Reading a nanobody interface on a DUF6398 domain

The target is a DUF6398 domain-containing protein from Bacillales; DUF marks a domain of unknown function, and the sequence here may be one domain of a longer protein.

Target sequence: MKDPKMLEKKEQLLQLVRGFCQEYLDEDYGQLSCKMVEKLGRKRTVPFMSGKLEIWAAGIIHAIGTINFLFDKSFEPYVSVHDICEYYGAAQSTTSQKSKLLRDMFKMGHFGGEFATQVSEQNNPFNKLISVNGIIVSDDFFEK

The site combines helix and loop. The helices offer target residues His62, Thr66, Ile67, Val81, Ser96, Lys100, Arg103 and Asp104. The loops add Phe69, Phe71, Asp72, Met108, Gly109, His110, Pro125, Phe126 and Asp140. So the surface has a positive patch at Lys100 and Arg103, greasy aromatic ground, and some exposed backbone.

The binder is a nanobody, numbered sequentially along the chain shown.

Starting binder: EVQLVESGGGLVQAGGSLRLSCVASGITVSDNIMAWYRQPPGNERDWVATIEKDEIFYADSVKGRFTVSRDNAKNTLYLQMNSLEPEDTATYYCWDQENGIWGQGTLVTVSS

Modelled complex:
């Protein structure tokens, strides 16, 4: 990380994701969002050097939210996609595109993994799946 | 605006078959994480199956009996239910995980 401009943009993006997570979500979402920013900053071509940082922040929150059931009112925490877009001043279509890009980039699926929240890990219907050496083995429990 | 409309529910005898449809608008079904859930009378919603791109995952209680498919030209998700049992009685819902959108549901009743 030798480019001072990259470091400045990274700190701005960290502040943007922390702000939303602190106000509307929780520390777990904040830590996961910041982890994603740090991983983006370590890429050979740093993606957030182009485009508006607010759109990157919206995409990051949306990507992590999607795999953690953020948009399902029966889960906590809950925010709508509109809430994210309004906070960052981003269009829903642009946020969705950025989110899909990020989820593809980090191989994010609906099975836990590196960006799963602690709440999601305990309440996620996919938590009944068993992962062995990166291979998912399903083991359903009948009492749920 | 994203909208999901389920259909195909009805009354069927145990051992029978039924095919549910979920017609989507405002999204492309093949581009999104889509799921089937069901809510038995007086109970919470239960996960049935999820499709993401080319991967399909099933709850153990329906494996081998239920099959998810889609028709991209009709932007429609399907749930084929075979060997139906009375405990499969529920309102079945289509779910768009990325937008947080549920369909209205379609009732399936399996009689003895």
């Amino acid at each position: 990380m030798k480019d001072p401009k990259m470091l400045e943009k990274k700190e701005q993006l960290l502040q943007l994701v922390r702000g939303f997570c602190q106000e509307y979500l929780d520390e777990d979402y904040g830590q996961l969002s910041c982890k994603m920013v740090e991983k983006l900053g370590r890429k050979r071509t740093v993606p957030f050097m182009s485009g508006k940082l607010e759109i990157w922040a919206a995409g990051i929150i949306h990507a992590i939210g999607t795999i953690n059931f953020l948009f399902d009112k029966s889960f906590e925490p809950y925010v709508s996609v509109h809430d994210i877009c309004e906070y960052y001043g981003a269009a829903q279509s642009t946020t969705s595109q950025k989110s899909k890009l990020l989820r593809d980039m980090f191989k994010m699926g609906h099975f836990g993994g590196e960006f799963a929240t602690q709440v999601s890990e305990q309440n996620n219907p996919f938590n009944k799946l068993i992962s062995v050496n990166g291979i998912i083995v399903s083991d359903d429990f009948f009492e749920k | 605006e994203v909208q999901l409309v389920e259909s195909g529910g009805g009354l069927v005898q145990a051992g029978g078959s039924l095919r549910l449809s979920c017609v989507a608008s405002g999204i492309t079904v093949s581009d999104n994480i889509m799921a089937w859930y069901r809510q038995p009378p007086g109970n919470e919603r239960d996960w049935v199956a999820t499709i993401e791109k080319d991967e399909i995952f099933y709850a153990d209680s329906v494996k081998g009996r239920f099959t998810v498919s889609r028709d991209n030209a009709k932007n429609t998700l399907y749930l084929q239910m075979n060997s139906l049992e009375p405990e499969d009685t529920a309102t079945y819902y289509c779910w768009d995980q990325e937008n947080g959108i549920w369909g209205q549901g379609t009732l399936v009743t399996v009689s003895s």

No assay stands behind these notes: structures and binding effects alike are computed by a model. In the modelled starting complex, binder Glu98 in CDR3 forms salt bridges with the target's Lys100 and Arg103. Its neighbors Trp95 and Gln97 cover target Phe71, Asp72 and Phe69. In CDR2, binder Lys53 pairs with target Asp104, while Thr50, Glu52 and Phe57 sit around target His110, Phe111 and Phe126. This design is the first running best; each trial edits the running best, and only a predicted improvement replaces it.

So here's the deal with the Lys53Arg, Phe57Thr variant in trial 1: it is predicted to bind the target about the same, and the running best stays. Both edits are in CDR2. Arg53 keeps the salt bridge with target Asp104, as expected when one positive side chain replaces another. Phe57 rests on target Phe111; Thr57 instead hydrogen-bonds to target His110 and touches Phe126. The pose shifts, and binder Thr50 loses its own contact with Phe126.

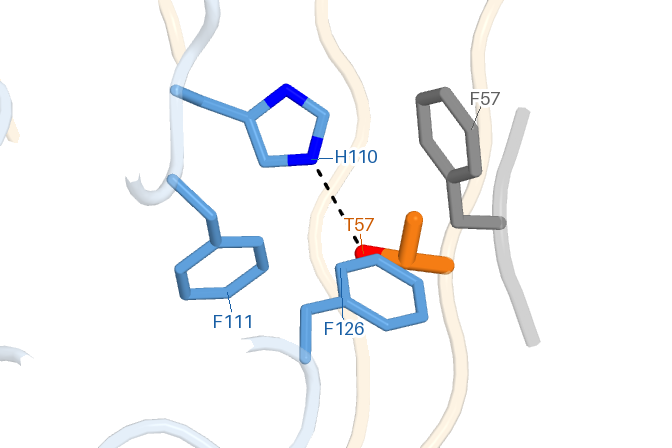
Close-up of Phe57Thr, with the old side chain in gray, the new one in orange, and target residues His110, Phe111 and Phe126 in blue. Here and below, any dashes link polar atoms that lie close in one sampled model; only those that persist from model to model count as bonds in the text.

If Asn32Glu and Gln97Tyr are introduced into the binder in trial 2, binding to the target is predicted to weaken greatly, so neither is kept. Asn32, in CDR1, hydrogen-bonds to target Lys100. Gln97, in CDR3, uses its side chain to reach the backbone of target Thr66 and also lies against Phe69. The model finds no reliable pose for the variant. Tyrosine's greater bulk at 97 may be part of the trouble, but the two edits cannot be separated.

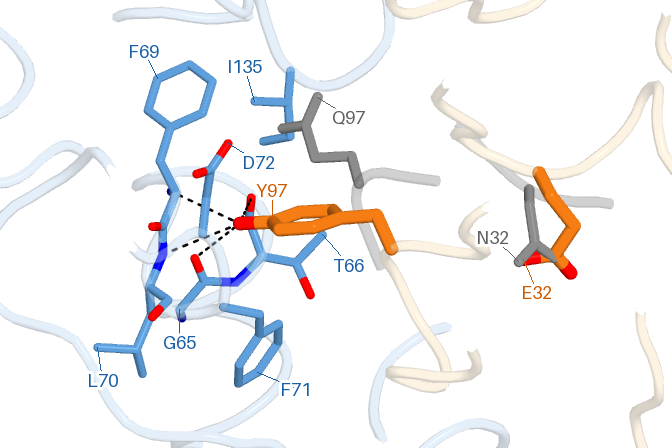
Close-up of Gln97Tyr and Asn32Glu, with target residues including Thr66, Phe69, Phe71 and Asp72.

Honestly, the Glu98Leu mutant in trial 3 looks like a big step backward in the predictions, and the running best stays. This edit stands alone, so the result belongs to it. Glu98 bridges target Lys100 and Arg103, packs on Thr66 and Arg103, and hydrogen-bonds to target His62 through its own backbone. Leucine has no charge to offer two positive residues, which probably explains why the model no longer places the binder with confidence.

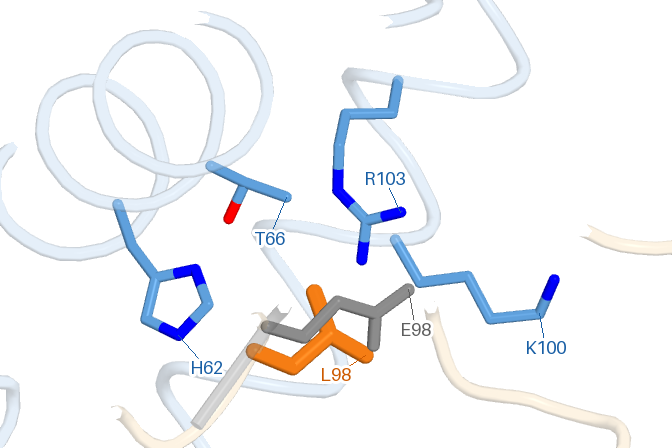
Close-up of Glu98Leu, with target residues His62, Thr66, Lys100 and Arg103.

So here's the deal with the Ile33Arg, Gly100Ser variant in trial 4: it is predicted to bind the target far worse, and it is dropped. Ile33, in CDR1, lightly meets target Thr66, Arg103 and His110; Gly100, in CDR3, grazes Phe71. No dependable pose remains to show the new contacts. Arginine brings a positive charge near the target's own Arg103, a likely cost, though the serine may contribute too.

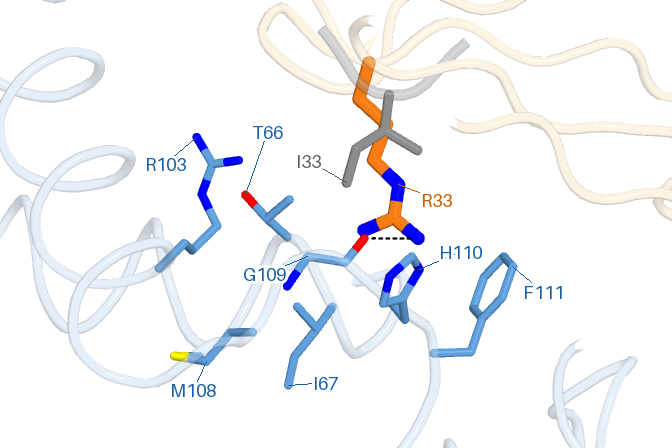
Close-up of Ile33Arg, with target residues including Thr66, Arg103, Met108 and His110.

If Gly100Arg is introduced into the binder in trial 5, binding to the target is predicted to weaken greatly, and the running best is unchanged. Here position 100 is tested alone. Glycine has no side chain and only grazes target Phe71. Arginine is long and charged, and probably too large for this spot; the model cannot settle on a pose.

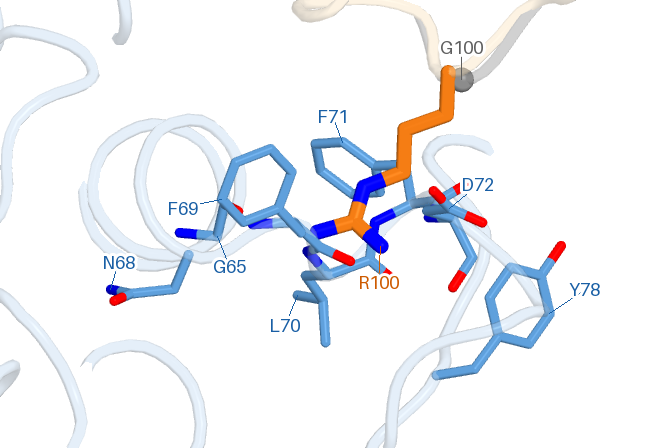
Close-up of Gly100Arg, the variant laid onto the earlier design's pose, with target residues including Phe69, Phe71, Asp72 and Tyr78.

Honestly, the Ile33Asn, Thr50Tyr mutant in trial 6 looks like a large step backward by prediction, and neither edit is carried forward. Ile33 is the same lightly touching CDR1 residue as before, while Thr50 packs on target His110 and Phe126. The variant's placement is too uncertain to read. Asparagine gives up a nonpolar side chain and tyrosine adds bulk, so either could plausibly hurt; the pair does not say which.

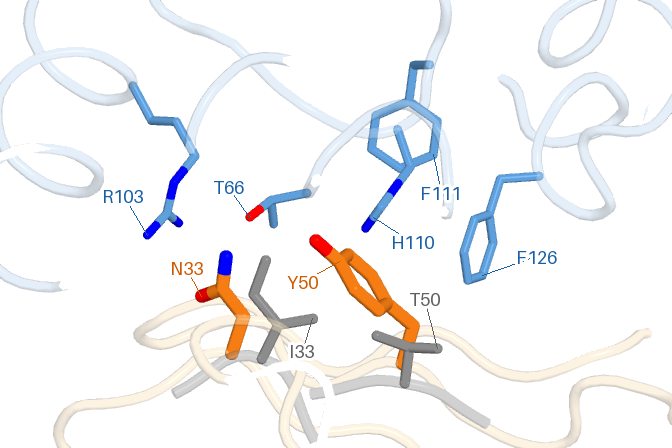
Close-up of Thr50Tyr and Ile33Asn, with target residues Thr66, Arg103, His110, Phe111 and Phe126.

So here's the deal with the Trp95Lys, Gln97Ser variant in trial 7: it is predicted to bind the target much worse, and the running best stays. Trp95 lies on target Phe71 and Asp72, next to Gln97 with its hold on Thr66 and Phe69. Lysine lacks the broad aromatic face and serine is much shorter than glutamine, so lost contact is a reasonable guess. The model offers no trustworthy pose, and the shares of the two edits are unknown.

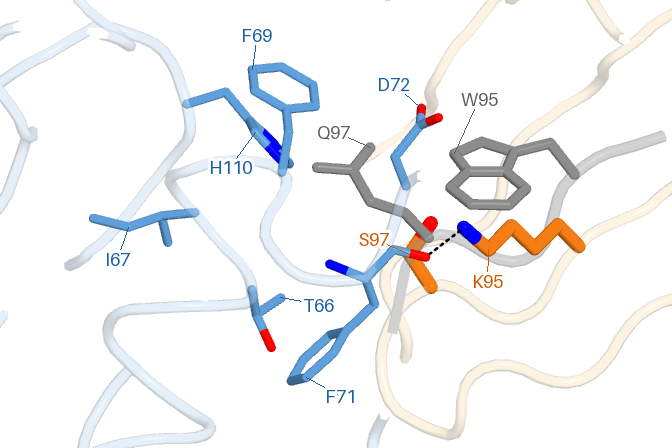
Close-up of Trp95Lys and Gln97Ser, with target residues including Thr66, Phe69, Phe71 and Asp72.

If Ile33Pro and Gln97Ser are introduced into the binder in trial 8, binding to the target is predicted to weaken greatly; both are set aside. Ile33 again loses its place near target Thr66, Arg103 and His110, and Gln97 its link to Thr66. Proline is nonpolar but stiffens the backbone, which may disturb CDR1. With serine changed in alongside it and the pose unclear, that stays a guess.

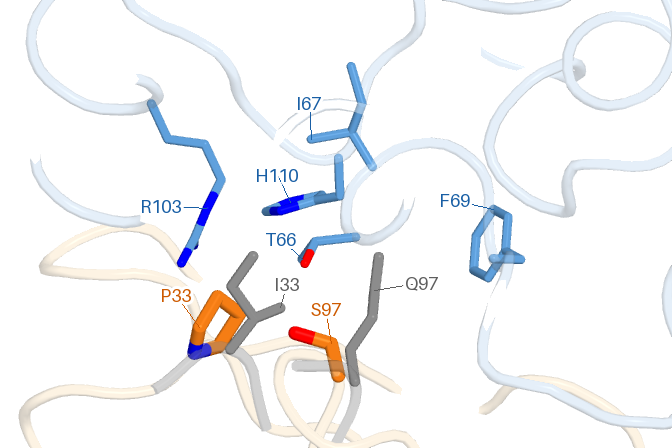
Close-up of Gln97Ser and Ile33Pro, the variant laid onto the earlier design's pose, with target residues including Thr66, Phe69, Arg103 and His110.

Honestly, the Ala59Leu mutant in trial 9 looks like an improvement in the predictions, and it becomes the running best. The edit is alone, so the gain is its own. Yet neither Ala59 nor Leu59, in CDR2, holds a steady contact with the target. The contacts do not explain the result.

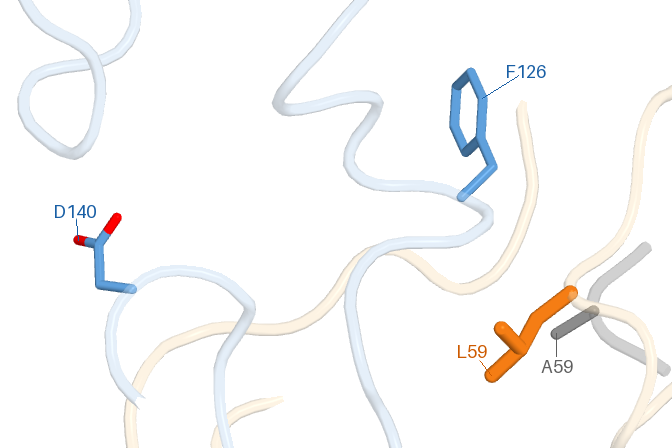
Close-up of Ala59Leu, with target residues Phe126 and Asp140.

So here's the deal with the Leu59Ala, Trp95Tyr variant in trial 10: it is predicted to bind the target worse, and the running best keeps Leu59 and Trp95. The first edit simply undoes trial 9, so some loss is expected from it. At 95, the packing on target Phe71 and Asp72 gives way to a hydrogen bond from Tyr95 to the backbone of Phe71. Tyrosine is aromatic but smaller than tryptophan; whether that adds to the loss is not isolated.

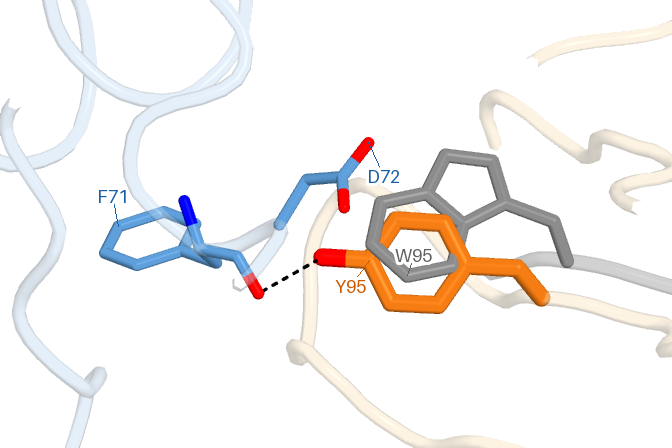
Close-up of Trp95Tyr, with target residues Phe71 and Asp72.

If Asp31Ser and Asn99Thr are introduced into the binder in trial 11, binding to the target is predicted to improve, and both join the running best. At 31, in CDR1, aspartate and serine alike make only slight contact with target Lys100. At 99, in CDR3, a hydrogen bond to target Gln92 is replaced by light touches on Phe71 and Val81. The contacts give no clear reason for the gain, nor do they divide it between the edits.

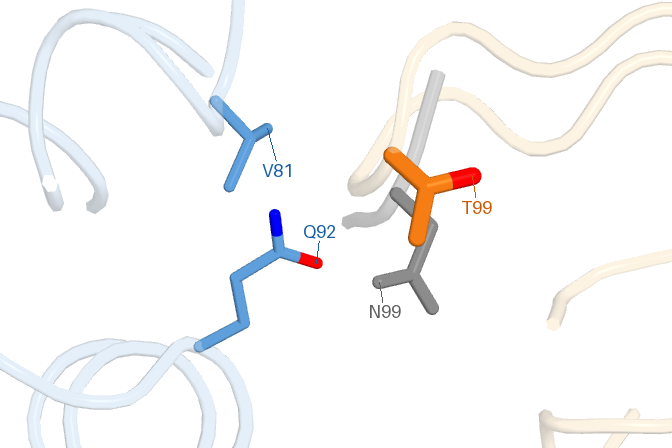
Close-up of Asn99Thr, with target residues Val81 and Gln92.

Honestly, the Tyr58Arg, Leu59Met mutant in trial 12 looks like a wash by prediction, so the running best stays. Tyr58 has no steady target contact, and Arg58 gains only a faint one with target Glu143, its opposite in charge. Leu59 just grazes target Leu129, and Met59 lets that go. Such weak contacts fit a small net effect.

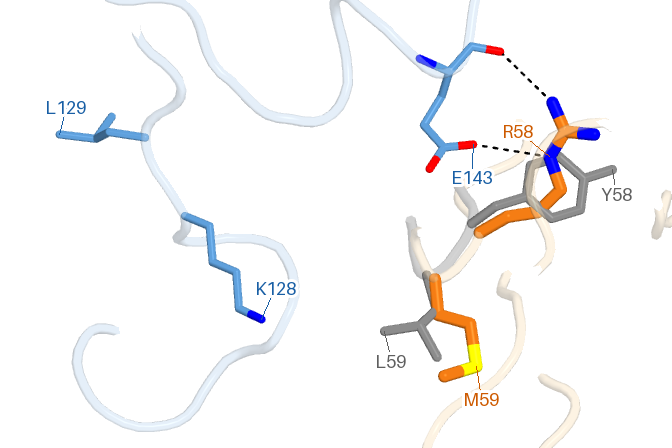
Close-up of Tyr58Arg and Leu59Met, with target residues Lys128, Leu129 and Glu143.

So here's the deal with the Phe57Leu, Tyr58Phe variant in trial 13: it is predicted to bind the target better, and both edits are carried forward. Leu57 trades packing on target Phe111 for a light touch on His110, and Phe58, like Tyr58, has no steady contact. The gains lie elsewhere: binder Glu52 now packs on target Gly109, and the side chains of Glu52 and Gln97 both hydrogen-bond to the backbone of His110. Thr50 loses Phe126. The added polar contacts may account for the improvement, but the edits came as a pair.

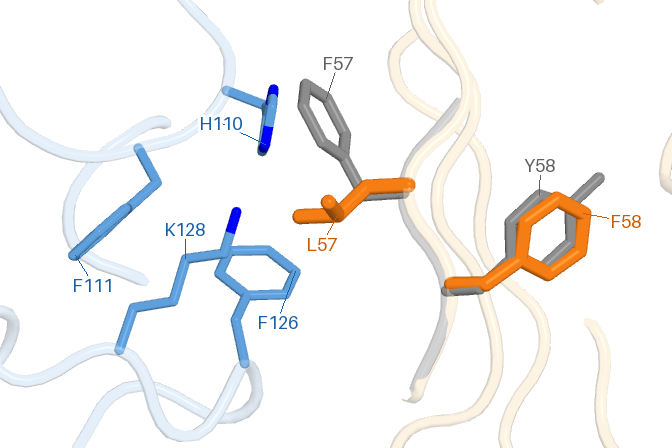
Close-up of Phe57Leu and Tyr58Phe, with target residues His110, Phe111, Phe126 and Lys128.

If Ser31Phe and Leu57Phe are introduced into the binder in trial 14, binding to the target is predicted to weaken greatly, and both are rejected. Phe57 packs on target His110, Phe111 and Phe126, more than Leu57 manages, while Phe31 still only brushes Lys100. Glu52, however, loses Gly109. More aromatic contact does not rescue the design, and the contacts do not show which edit does the harm.

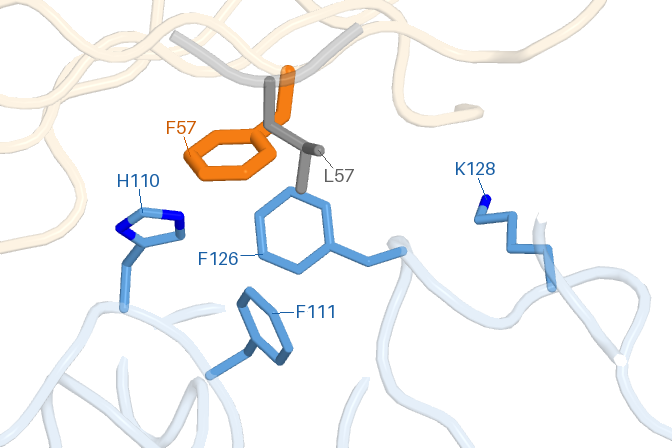
Close-up of Leu57Phe, with target residues His110, Phe111, Phe126 and Lys128.

Honestly, the Trp95Glu, Gln97Ser mutant in trial 15 looks like a large step backward in the predictions, and the running best holds. Trp95 now packs on target Phe69 and Asp72, and Gln97 reaches the backbone of both Thr66 and His110. Glutamate removes the aromatic surface and puts a negative charge near Asp72, a likely penalty. Serine is changed in at the same time, and no firm pose emerges to apportion the loss.

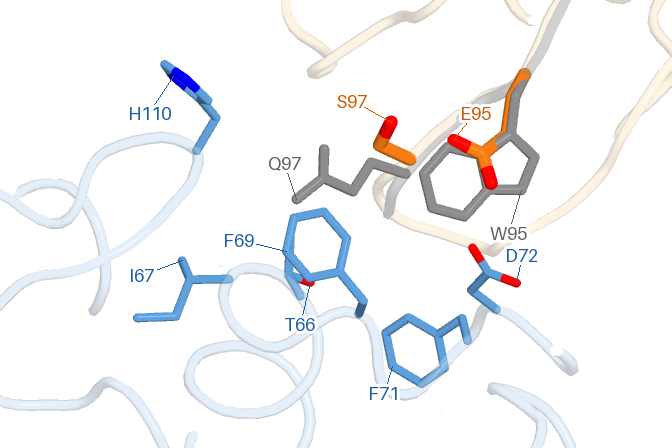
Close-up of Gln97Ser and Trp95Glu, the variant laid onto the earlier design's pose, with target residues including Thr66, Phe69, Asp72 and His110.

So here's the deal with the Ser31Asp variant in trial 16: it is predicted to bind the target far worse, and Ser31 stays. This edit is alone. Asp31 still only skims target Lys100, though opposite charges might have been expected to help. Meanwhile Glu52 loses Gly109 and Gln97 loses its hydrogen bond to the His110 backbone. Those losses fit the decline, but why the edit causes them is not clear.

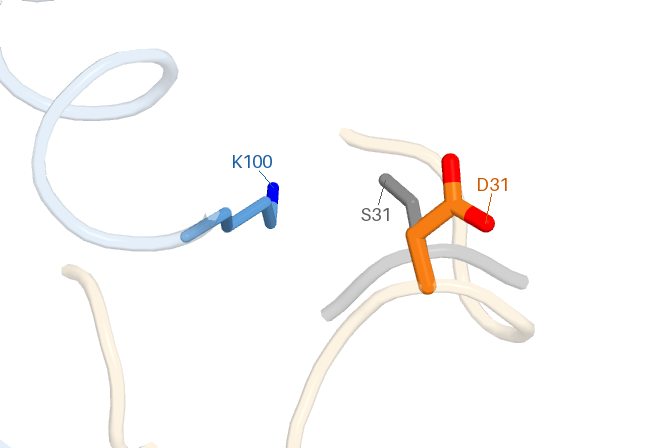
Close-up of Ser31Asp, with target residue Lys100.

The overall best is therefore the design from trial 13, carrying Asp31Ser, Phe57Leu, Tyr58Phe, Ala59Leu and Asn99Thr. It is predicted to bind far better than the starting binder, with a confidently modelled interface.

Final binder: EVQLVESGGGLVQAGGSLRLSCVASGITVSSNIMAWYRQPPGNERDWVATIEKDEILFLDSVKGRFTVSRDNAKNTLYLQMNSLEPEDTATYYCWDQETGIWGQGTLVTVSS

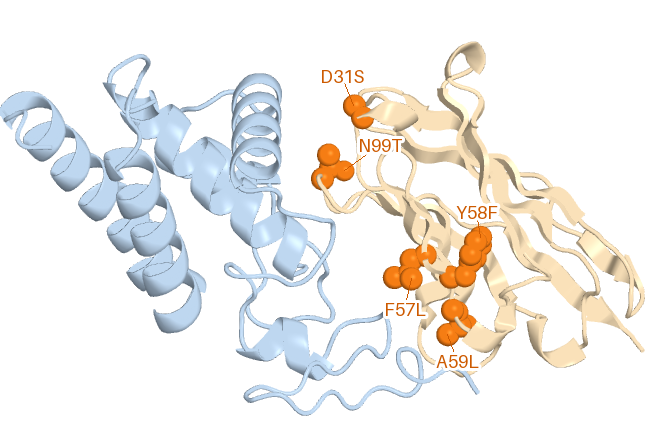
The whole final complex, with the target in pale blue, the binder in pale orange, and the side chains that differ from the start as orange spheres.

What does this target want from a binder? The predictions favor a negative side chain at 98, facing target Lys100 and Arg103; Glu98Leu, tested alone, is the clearest warning. They favor glycine at 100, where arginine alone fails badly. At 95 they favor tryptophan's broad aromatic face over tyrosine, lysine or glutamate, and at 97 glutamine, which reaches target backbone, over tyrosine or serine. Every edit at 95 and 97 came with another, so those two lessons are less certain. The same caution covers Ile33, where arginine, asparagine and proline all appear in failing pairs.

In CDR2, a positive residue at 53 suits target Asp104, and lysine and arginine both make that bridge. Leucine at 59 is favored over alanine for reasons the contacts do not reveal. Leucine at 57 goes with better placement of Glu52 and Gln97 around His110, though only in combination with Phe58. In CDR1, the predictions favor serine over aspartate at 31 in the final setting. The things to avoid are lost charge at 98, bulk at 100, and trust in contact counting alone: extra aromatic packing at 57 accompanies a large predicted loss.